# Designing an antibody Fv against a halobacterial cupin

The target is a cupin from Halobacteria, possibly a single domain of it: MTLDAGEAVAAHDHPEREIVLYLIEGAIELTLDDEEYDLTAGDIVRFDGRREVSPRAIEPSVALILLAERSSD

The starting antibody Fv is: VH: EVQLVESGGGLVKPGGSLRLSCAASGFTFSSTGMNWVRQAPGKGLEWVGRISSKSKGGPTDYAAPVKGRFTISRDDSKNTLYLQMNSLKSEDTAVYYCTTNMYDESTSELYTYWGQGTLVTVSS VL: QSVLTQPPSVSGAPGQRVTISCTGSSSNIGGGNLVYWYQQLPGTAPKLIIYGDDYRPSGVPDRFSASKSGPSASLAITGLQAEDEADYYCQSRDSTNTEARVFGTGTKVTVL

A model of the two together, with the target as the first chain:
């Protein structure tokens, strides 16, 4: 995922997934439901795909996103 | 334990002003966006406005009926959310709630937290 | 003036199925925004019973379910019980002001 400065992804979910976001470069404000996080390069975040997520880049940013299938067990 | 406690409600005349407070505890208030929601007696829920966390500069957003009259603010050092209400009208009569959604990692579930509410009555 | 329209009331006998419609527009539900459902028992604050359009958290009885199609959403209660008598609200974001929350008009469920 590559975002320009000020670019945001509209709030959405990834049902039945576990999400890992690794910020390679830049800075992102990450909103998960009503909780708000500031990410900088090198940060890793893991969250439940049922959460409502919206990343917004503060500066040009590059992130790796893994969508893993949640175990039903 | 997450707790939200509203205060500052009361009787006020049309055109008057009132400031509501919401005391927060049991979570990291400074990283959490907060909403005000109101409910007129015998009526439904109505969103009033929202404030983002201070790390985003604390932007605010308002419902059209209150925009320009109400101001949401926060003091993260006191874990307190505020609603300044000016130019009050009879249609502003309602119970006012502060509310937020919090994800609990131990249960893997989203929970909604509401205060007990504070009654604002705008009457001649 | 963005609002989600719900029927003012629905009723059913114990054990029956009732459904509550929630009709929005392209500026909210129809814009792809997630739908939340709240139950408000008399004299209490609302409780979240559905989020993410159709996800029921643990602790909410499995007789509650929800769906979304286009600009509309629906909550269903099967096996209706006396404790289900409450007011129910849908809620979504607004596509033109993404920080705004739009509540439904509310539905009173009565158990006969």
């Amino acid at each position: 995922m590559t975002l320009d400065a000020g670019e945001a992804v509209a709030a959405h979910d990834h049902p039945e997934r576990e999400i890992v976001l690794y910020l390679i470069e830049g800075a992102i404000e990450l909103t998960l439901d009503d909780e708000e996080y500031d990410l900088t390069a090198g940060d890793i975040v893991r969250f439940d795909g049922r959460r409502e997520v919206s990343p917004r880049a503060i500066e040009p940013s590059v992130a790796l996103i893994l969508l893993a299938e949640r175990s039903s067990d | 334990e997450v707790q939200l406690v509203e205060s500052g409600g009361g009787l006020v005349k049309p055109g008057g002003s009132l400031r509501l407070s919401c005391a927060a505890s049991g979570f990291t208030f400074s990283s959490t966006g907060m909403n005000w929601v109101r409910q007129a007696p015998g009526k439904g829920l109505e969103w009033v406005g929202r404030i983002s966390s201070k790390s985003k500069g604390g932007p605010t957003d308002y419902a059209a009926p209150v925009k320009g009259r109400f101001t949401i603010s926060r003091d993260d050092s006191k874990n307190t959310l505020y609603l300044q209400m000016n130019s009050l009208k009879s249609e502003d009569t309602a119970v006012y709630y502060c509310t937020t959604n919090m994800y609990d990692e131990s249960t893997s579930e989203l929970y909604t937290y509401w205060g007990q509410g504070t009654l604002v009555t705008v009457s001649s | 003036q963005s609002v989600l329209t719900q029927p003012p009331s629905v009723s059913g006998a114990p054990g029956q199925r009732v459904t509550i419609s929630c009709t929005g527009s392209s500026s909210n539900i129809g814009g792809g925004n997630l739908v939340y459902w709240y139950q408000q028992l008399p004299g209490t604050a609302p409780k979240l019973i559905i989020y993410g359009d159709d996800y029921r958290p643990s602790g909410v009885p499995d007789r509650f379910s929800a769906s979304k199609s286009g600009p509309s959403a629906s909550l269903a209660i099967t096996g209706l019980q006396a404790e289900d008598e409450a007011d129910y609200y849908c809620q979504s974001r607004d596509s033109t002001n993404t920080e705004a929350r739009v509540f439904g008009t509310g539905t009173k469920v009565t158990v006969l």

The site comprises the target's strand residues Glu29 to Thr31, Glu35 to Asp38 and Asp48, and its loop residues Ala11 to Asp13, Asp33, Asp34 and Arg50 to Glu52. Numbering is sequential along each chain. Antibody residues are marked VH or VL, and unmarked residues belong to the target.

All structures and effects on binding here are computed, not measured.

## The VH loops

Q: VH Leu110, in CDR-H3, rests against Asp33. Which way, if any, would leucine 110 to tyrosine move binding?

A: Downward, by prediction, so the starting design remains the running best. Tyrosine also rests on Asp33, and neighbouring residues gain hydrogen bonds, so the contacts do not explain the drop.

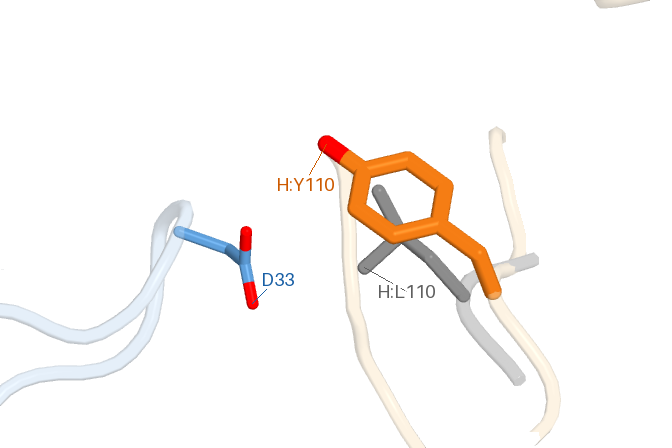
VH leucine 110 to tyrosine beside Asp33, with the old side chain gray, the new one orange and target residues blue. Dashes in these pictures mark polar contacts in a single prediction; the discussion ignores those that don't recur across predictions.

Q: VH Lys56, in CDR-H2, lies against Glu29 and Glu36 and hydrogen-bonds to Thr31. Should lysine 56 to arginine be avoided?

A: No, it boosts predicted binding and becomes the running best. Arginine keeps those contacts, adding salt bridges to Glu36 and Asp38 and hydrogen bonds to the Leu30 and Tyr37 backbones. Its broad guanidinium group probably reaches more acceptors than lysine's amine can.

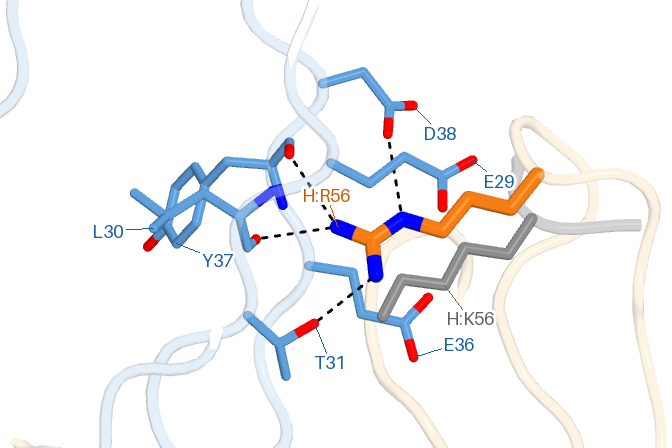
VH lysine 56 to arginine, with Glu29, Thr31, Glu36 and Asp38.

Q: VH Ser52, in CDR-H2, grazes Glu36. VH Tyr103, in CDR-H3, lies against Asp48 and Arg51, hydrogen-bonding to Asp48 and, through its backbone, to Glu35. Does pairing serine 52 to lysine with tyrosine 103 to glutamate improve or worsen binding?

A: It greatly worsens predicted binding. The complex cannot be placed reliably, so the new contacts are unknown. Lysine may crowd the interface, or Asp48 may repel the glutamate.

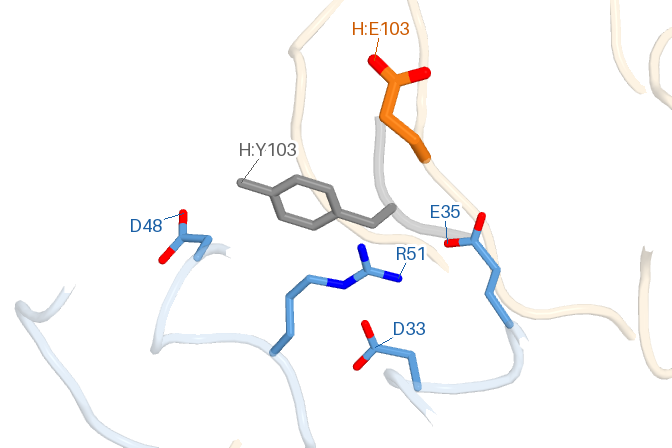
VH tyrosine 103 to glutamate, laid onto the earlier design's pose, with Glu35, Asp48 and Arg51.

Q: With VH Tyr103 still against Asp48 and Arg51, where would tyrosine 103 to tryptophan take binding?

A: Predicted binding stays put, as does the running best. Tryptophan loses the Asp48 hydrogen bond but keeps the backbone bond to Glu35 and covers Asp48, Arg50 and Arg51. Another aromatic ring seems to serve equally well.

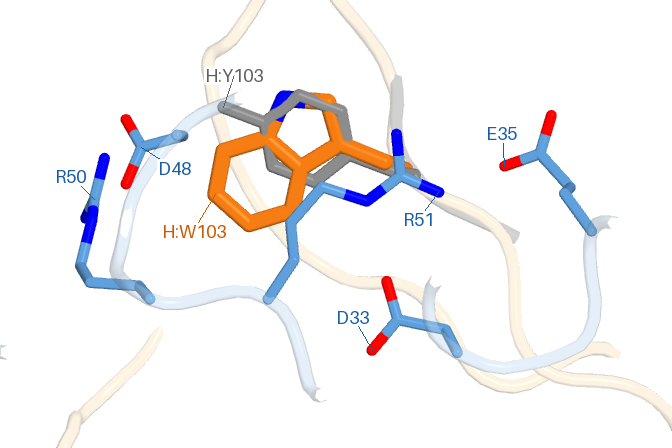
VH tyrosine 103 to tryptophan, with Glu35, Asp48, Arg50 and Arg51.

Q: Should VH tyrosine 103 to phenylalanine, which removes the hydroxyl bonded to Asp48, be avoided?

A: Not necessarily; it is predicted to be neutral, and tyrosine stays. Phenylalanine makes the same contacts as tryptophan, suggesting that the ring matters more than the hydroxyl.

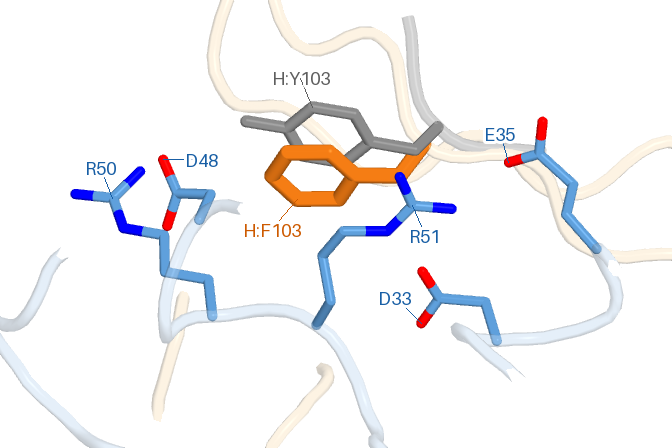
VH tyrosine 103 to phenylalanine, with Glu35, Asp48, Arg50 and Arg51.

Q: Does VH tyrosine 103 to arginine, at this same spot beside Asp48 and Arg51, help or hurt?

A: It hurts predicted binding. The ring's packing and the Glu35 bond disappear, and the new positive charge sits near Arg51. Lost packing and repulsion probably both contribute.

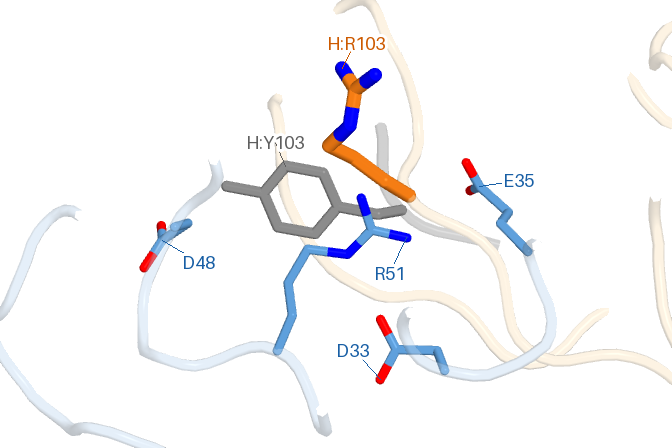
VH tyrosine 103 to arginine, with Glu35, Asp48 and Arg51.

Q: In CDR-H3, the VH Asn101 backbone hydrogen-bonds to Asp34, and VH Met102 leans on Glu35. How would asparagine 101 to arginine plus methionine 102 to arginine move binding?

A: Upward, by prediction, and both enter the running best. VH Arg101 forms salt bridges with Asp34 and Glu52 and bonds to the Asp33 backbone, while VH Arg102 pairs with Glu35. VH Thr100 loses its Asp34 bond. Matching this acidic turn with positive charge probably helps, though neither substitution can be credited alone.

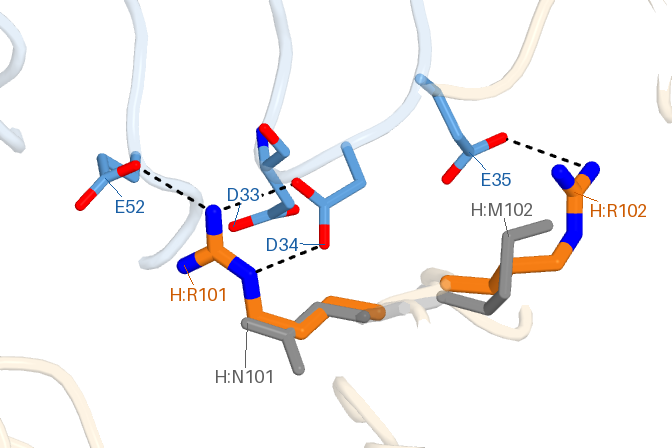
VH asparagine 101 and methionine 102 to arginine, with Asp33, Asp34, Glu35 and Glu52.

## CDR-L1

Q: VL Leu34 nestles against His12, Asp13 and Glu52. Is leucine 34 to serine one to avoid?

A: Yes, predicted binding drops. Serine touches only Glu52 and is probably too short to reach His12 and Asp13.

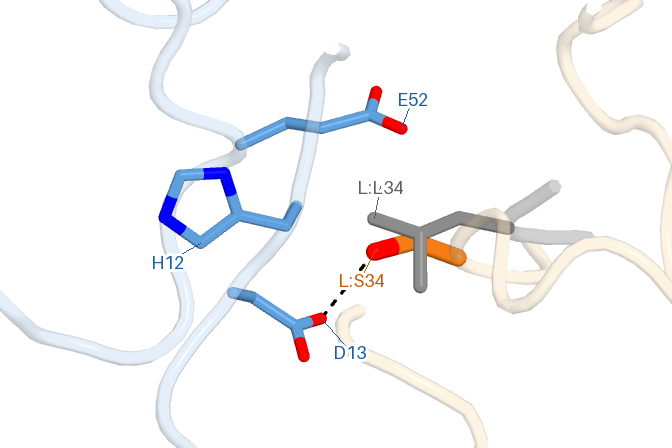
VL leucine 34 to serine, with His12, Asp13 and Glu52.

## VH along the target's strand

Q: In CDR-H2, VH Ser53 hydrogen-bonds to Glu36 through side chain and backbone, while VH Arg56 spans Glu29 to Thr31 and Glu36 to Asp38. Does serine 53 to leucine with arginine 56 to lysine improve or worsen binding?

A: It worsens predicted binding. Leucine merely rests on Glu36. Lysine pairs with Glu29 and Glu36 but loses the bonds to Leu30, Thr31, Tyr37 and Asp38. The thinner polar network is a likely cause, consistent with the earlier advantage of arginine.

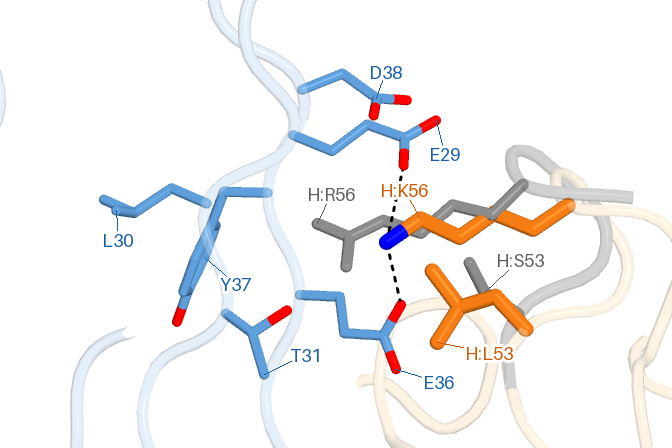
VH serine 53 to leucine and arginine 56 to lysine, with Glu29, Thr31, Glu36 and Asp38.

Q: VH Gly33, in CDR-H1, bonds backbone to backbone with Asp34, and VH Ser53 holds Glu36. Which way would glycine 33 to arginine with serine 53 to tyrosine send binding?

A: Far downward, by prediction. Arginine pairs with Asp34 and tyrosine bonds to Asp38, but the pose shifts and VH Arg50 loses its salt bridges to Asp34 and Glu36. The added bulk at either position may displace established contacts.

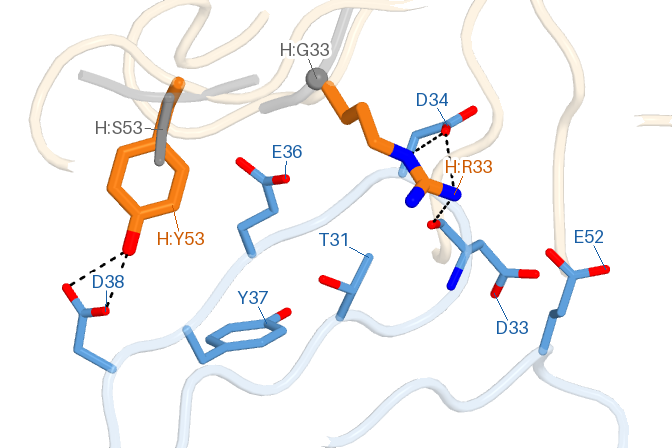
VH glycine 33 to arginine and serine 53 to tyrosine, with Asp33, Asp34, Glu36 and Asp38.

Q: VH Ser52 brushes Glu36, and VH Arg101 engages Asp33, Asp34 and Glu52. Should serine 52 to asparagine with arginine 101 to tyrosine be avoided?

A: Yes, predicted binding falls sharply. Asparagine presses on Glu36, and VH Arg56 loses touch with Glu29 and Leu30. Tyrosine lies on Asp33 and Asp34 without arginine's salt bridges. Lost charge pairing, a disturbed CDR-H2 or both could be responsible.

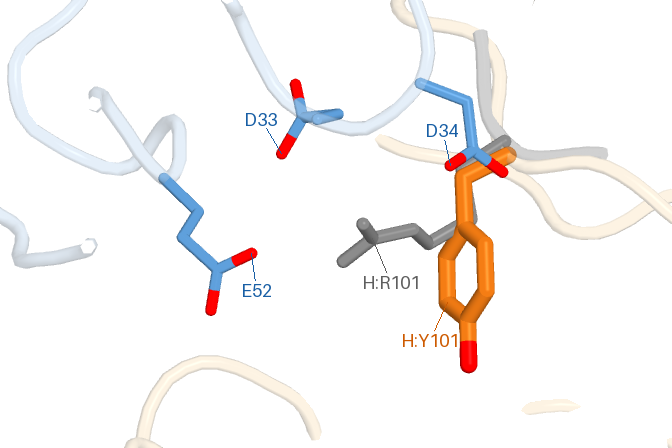
VH arginine 101 to tyrosine, with Asp33, Asp34 and Glu52.

## Contacts across both chains

Q: VH Thr32, in CDR-H1, scarcely meets Asp34, while VL Leu34 contacts His12, Asp13 and Glu52. Does threonine 32 to valine with leucine 34 to isoleucine help or hurt?

A: It hurts predicted binding. Valine rests on Asp34 and isoleucine keeps leucine's partners, though VL Tyr51 leaves Arg50. These contacts do not clearly identify a cause.

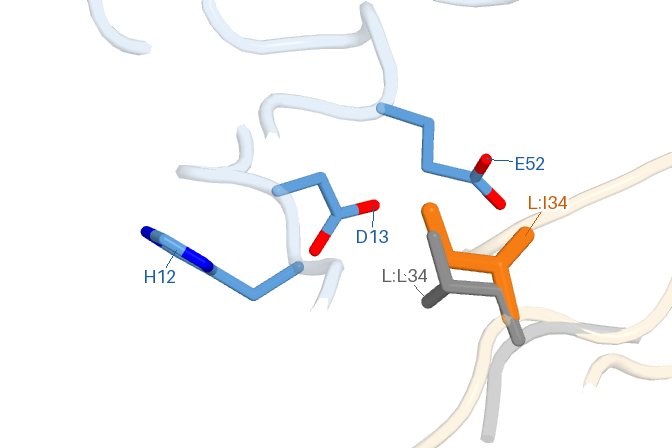
VL leucine 34 to isoleucine, with His12, Asp13 and Glu52.

Q: VH Ser31, in CDR-H1, bonds backbone to backbone with Glu36. In what direction would serine 31 to glycine move binding?

A: In neither, by prediction, and serine stays. Glycine keeps the bond, which presumably needs no side chain.

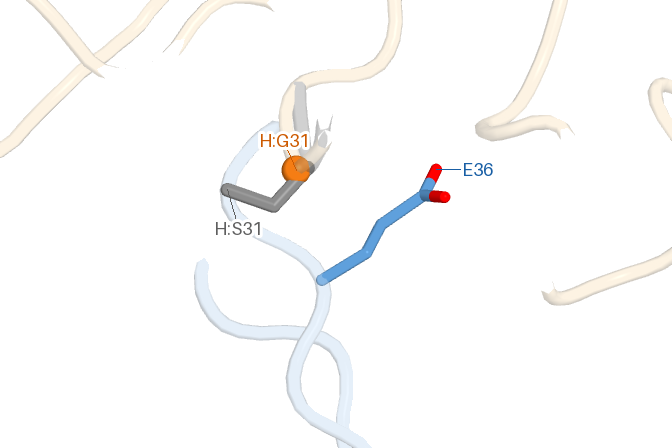
VH serine 31 to glycine, with Glu36.

Q: VL Tyr51, in the framework, lies against Arg50. Is there reason to avoid tyrosine 51 to phenylalanine?

A: Yes, predicted binding weakens. The ring still meets Arg50, but VL Tyr36 loses its hydrogen bond to Glu52. The missing hydroxyl may help organise neighbouring side chains.

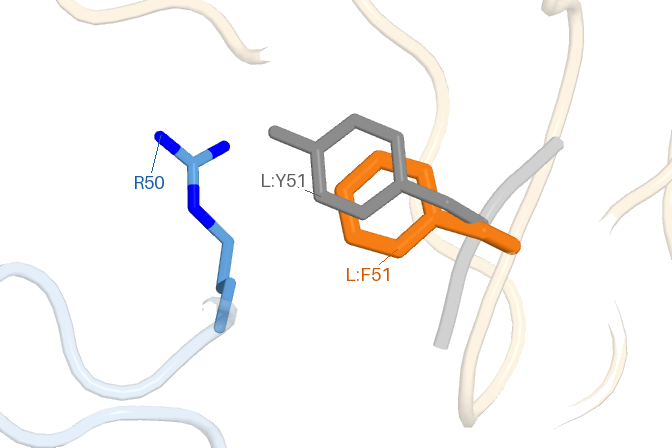
VL tyrosine 51 to phenylalanine, with Arg50.

Q: VH Tyr103 still contacts Glu35, Asp48 and Arg51. With VH Arg101 and Arg102 now alongside, does tyrosine 103 to tryptophan improve or worsen binding?

A: Neither; it again looks neutral in the prediction, and tyrosine stays. Tryptophan trades the Asp48 hydrogen bond for contact with Arg50, and VH Glu109 pairs with Arg50. These changes may offset each other.

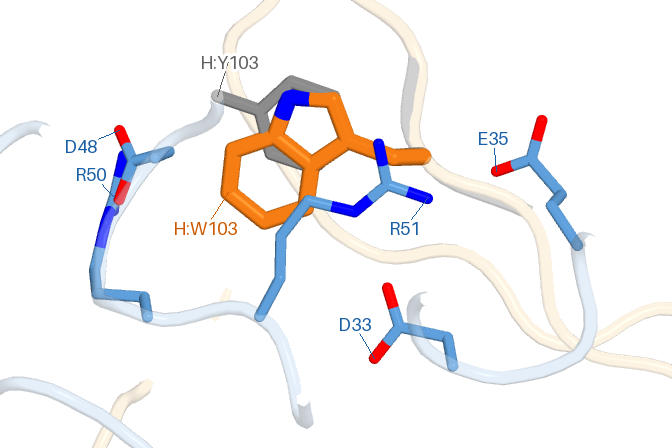
VH tyrosine 103 to tryptophan, with Glu35, Asp48, Arg50 and Arg51.

Q: VH Ser55, in CDR-H2, hydrogen-bonds to Asp38. VL Arg93, in CDR-L3, touches Ala11 and pairs with Glu52. Where would serine 55 to threonine with arginine 93 to isoleucine take binding?

A: Downward, by prediction. Threonine makes no lasting contact, and isoleucine only skims Ala11 and Glu52. Either lost polar interaction could account for the decline.

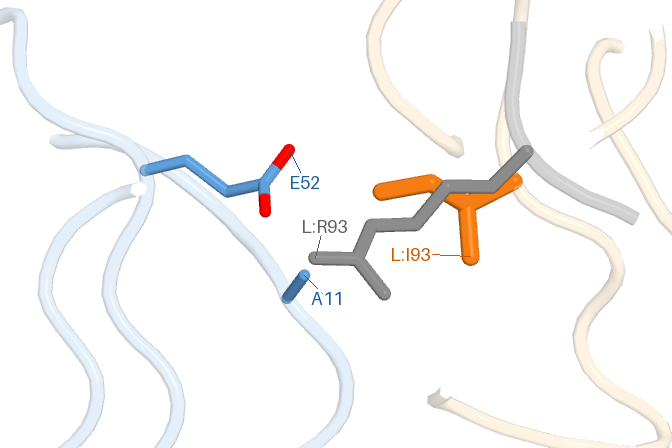
VL arginine 93 to isoleucine, with Ala11 and Glu52.

## The whole interface

The best design overall carries VH lysine 56, asparagine 101 and methionine 102 to arginine. It is predicted to bind far better than the start, with a confidently modelled interface: VH: EVQLVESGGGLVKPGGSLRLSCAASGFTFSSTGMNWVRQAPGKGLEWVGRISSKSRGGPTDYAAPVKGRFTISRDDSKNTLYLQMNSLKSEDTAVYYCTTRRYDESTSELYTYWGQGTLVTVSS VL: QSVLTQPPSVSGAPGQRVTISCTGSSSNIGGGNLVYWYQQLPGTAPKLIIYGDDYRPSGVPDRFSASKSGPSASLAITGLQAEDEADYYCQSRDSTNTEARVFGTGTKVTVL

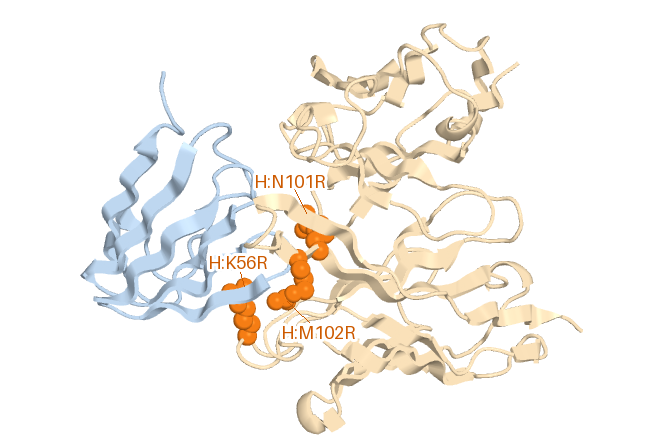
The final complex, with the target pale blue, the binder pale orange and side chains that differ from the start as orange spheres.

The predictions favor arginines facing the target's carboxylates: VH Arg56 at Glu36 and Asp38, and VH Arg101 and Arg102 together at Asp34, Glu35 and Glu52. VH Arg50, VL Arg93 and VL Arg101 supply further salt bridges. Backbone bonds from VH positions 31 and 33 hold the strand and turn, while VH Ser53 and Ser55 bond to Glu36 and Asp38.

Near the target's own arginines, the predictions favor rings: tyrosine, phenylalanine or tryptophan at VH 103, and tyrosine at VL 51. Leucine is preferred at VH 110 and VL 34.

They argue against positive charge beside Arg51, a short side chain at VL 34, and removing established salt bridges. Enlarging VH 33, 52 or 53 also looks risky, although those substitutions appear only in paired designs.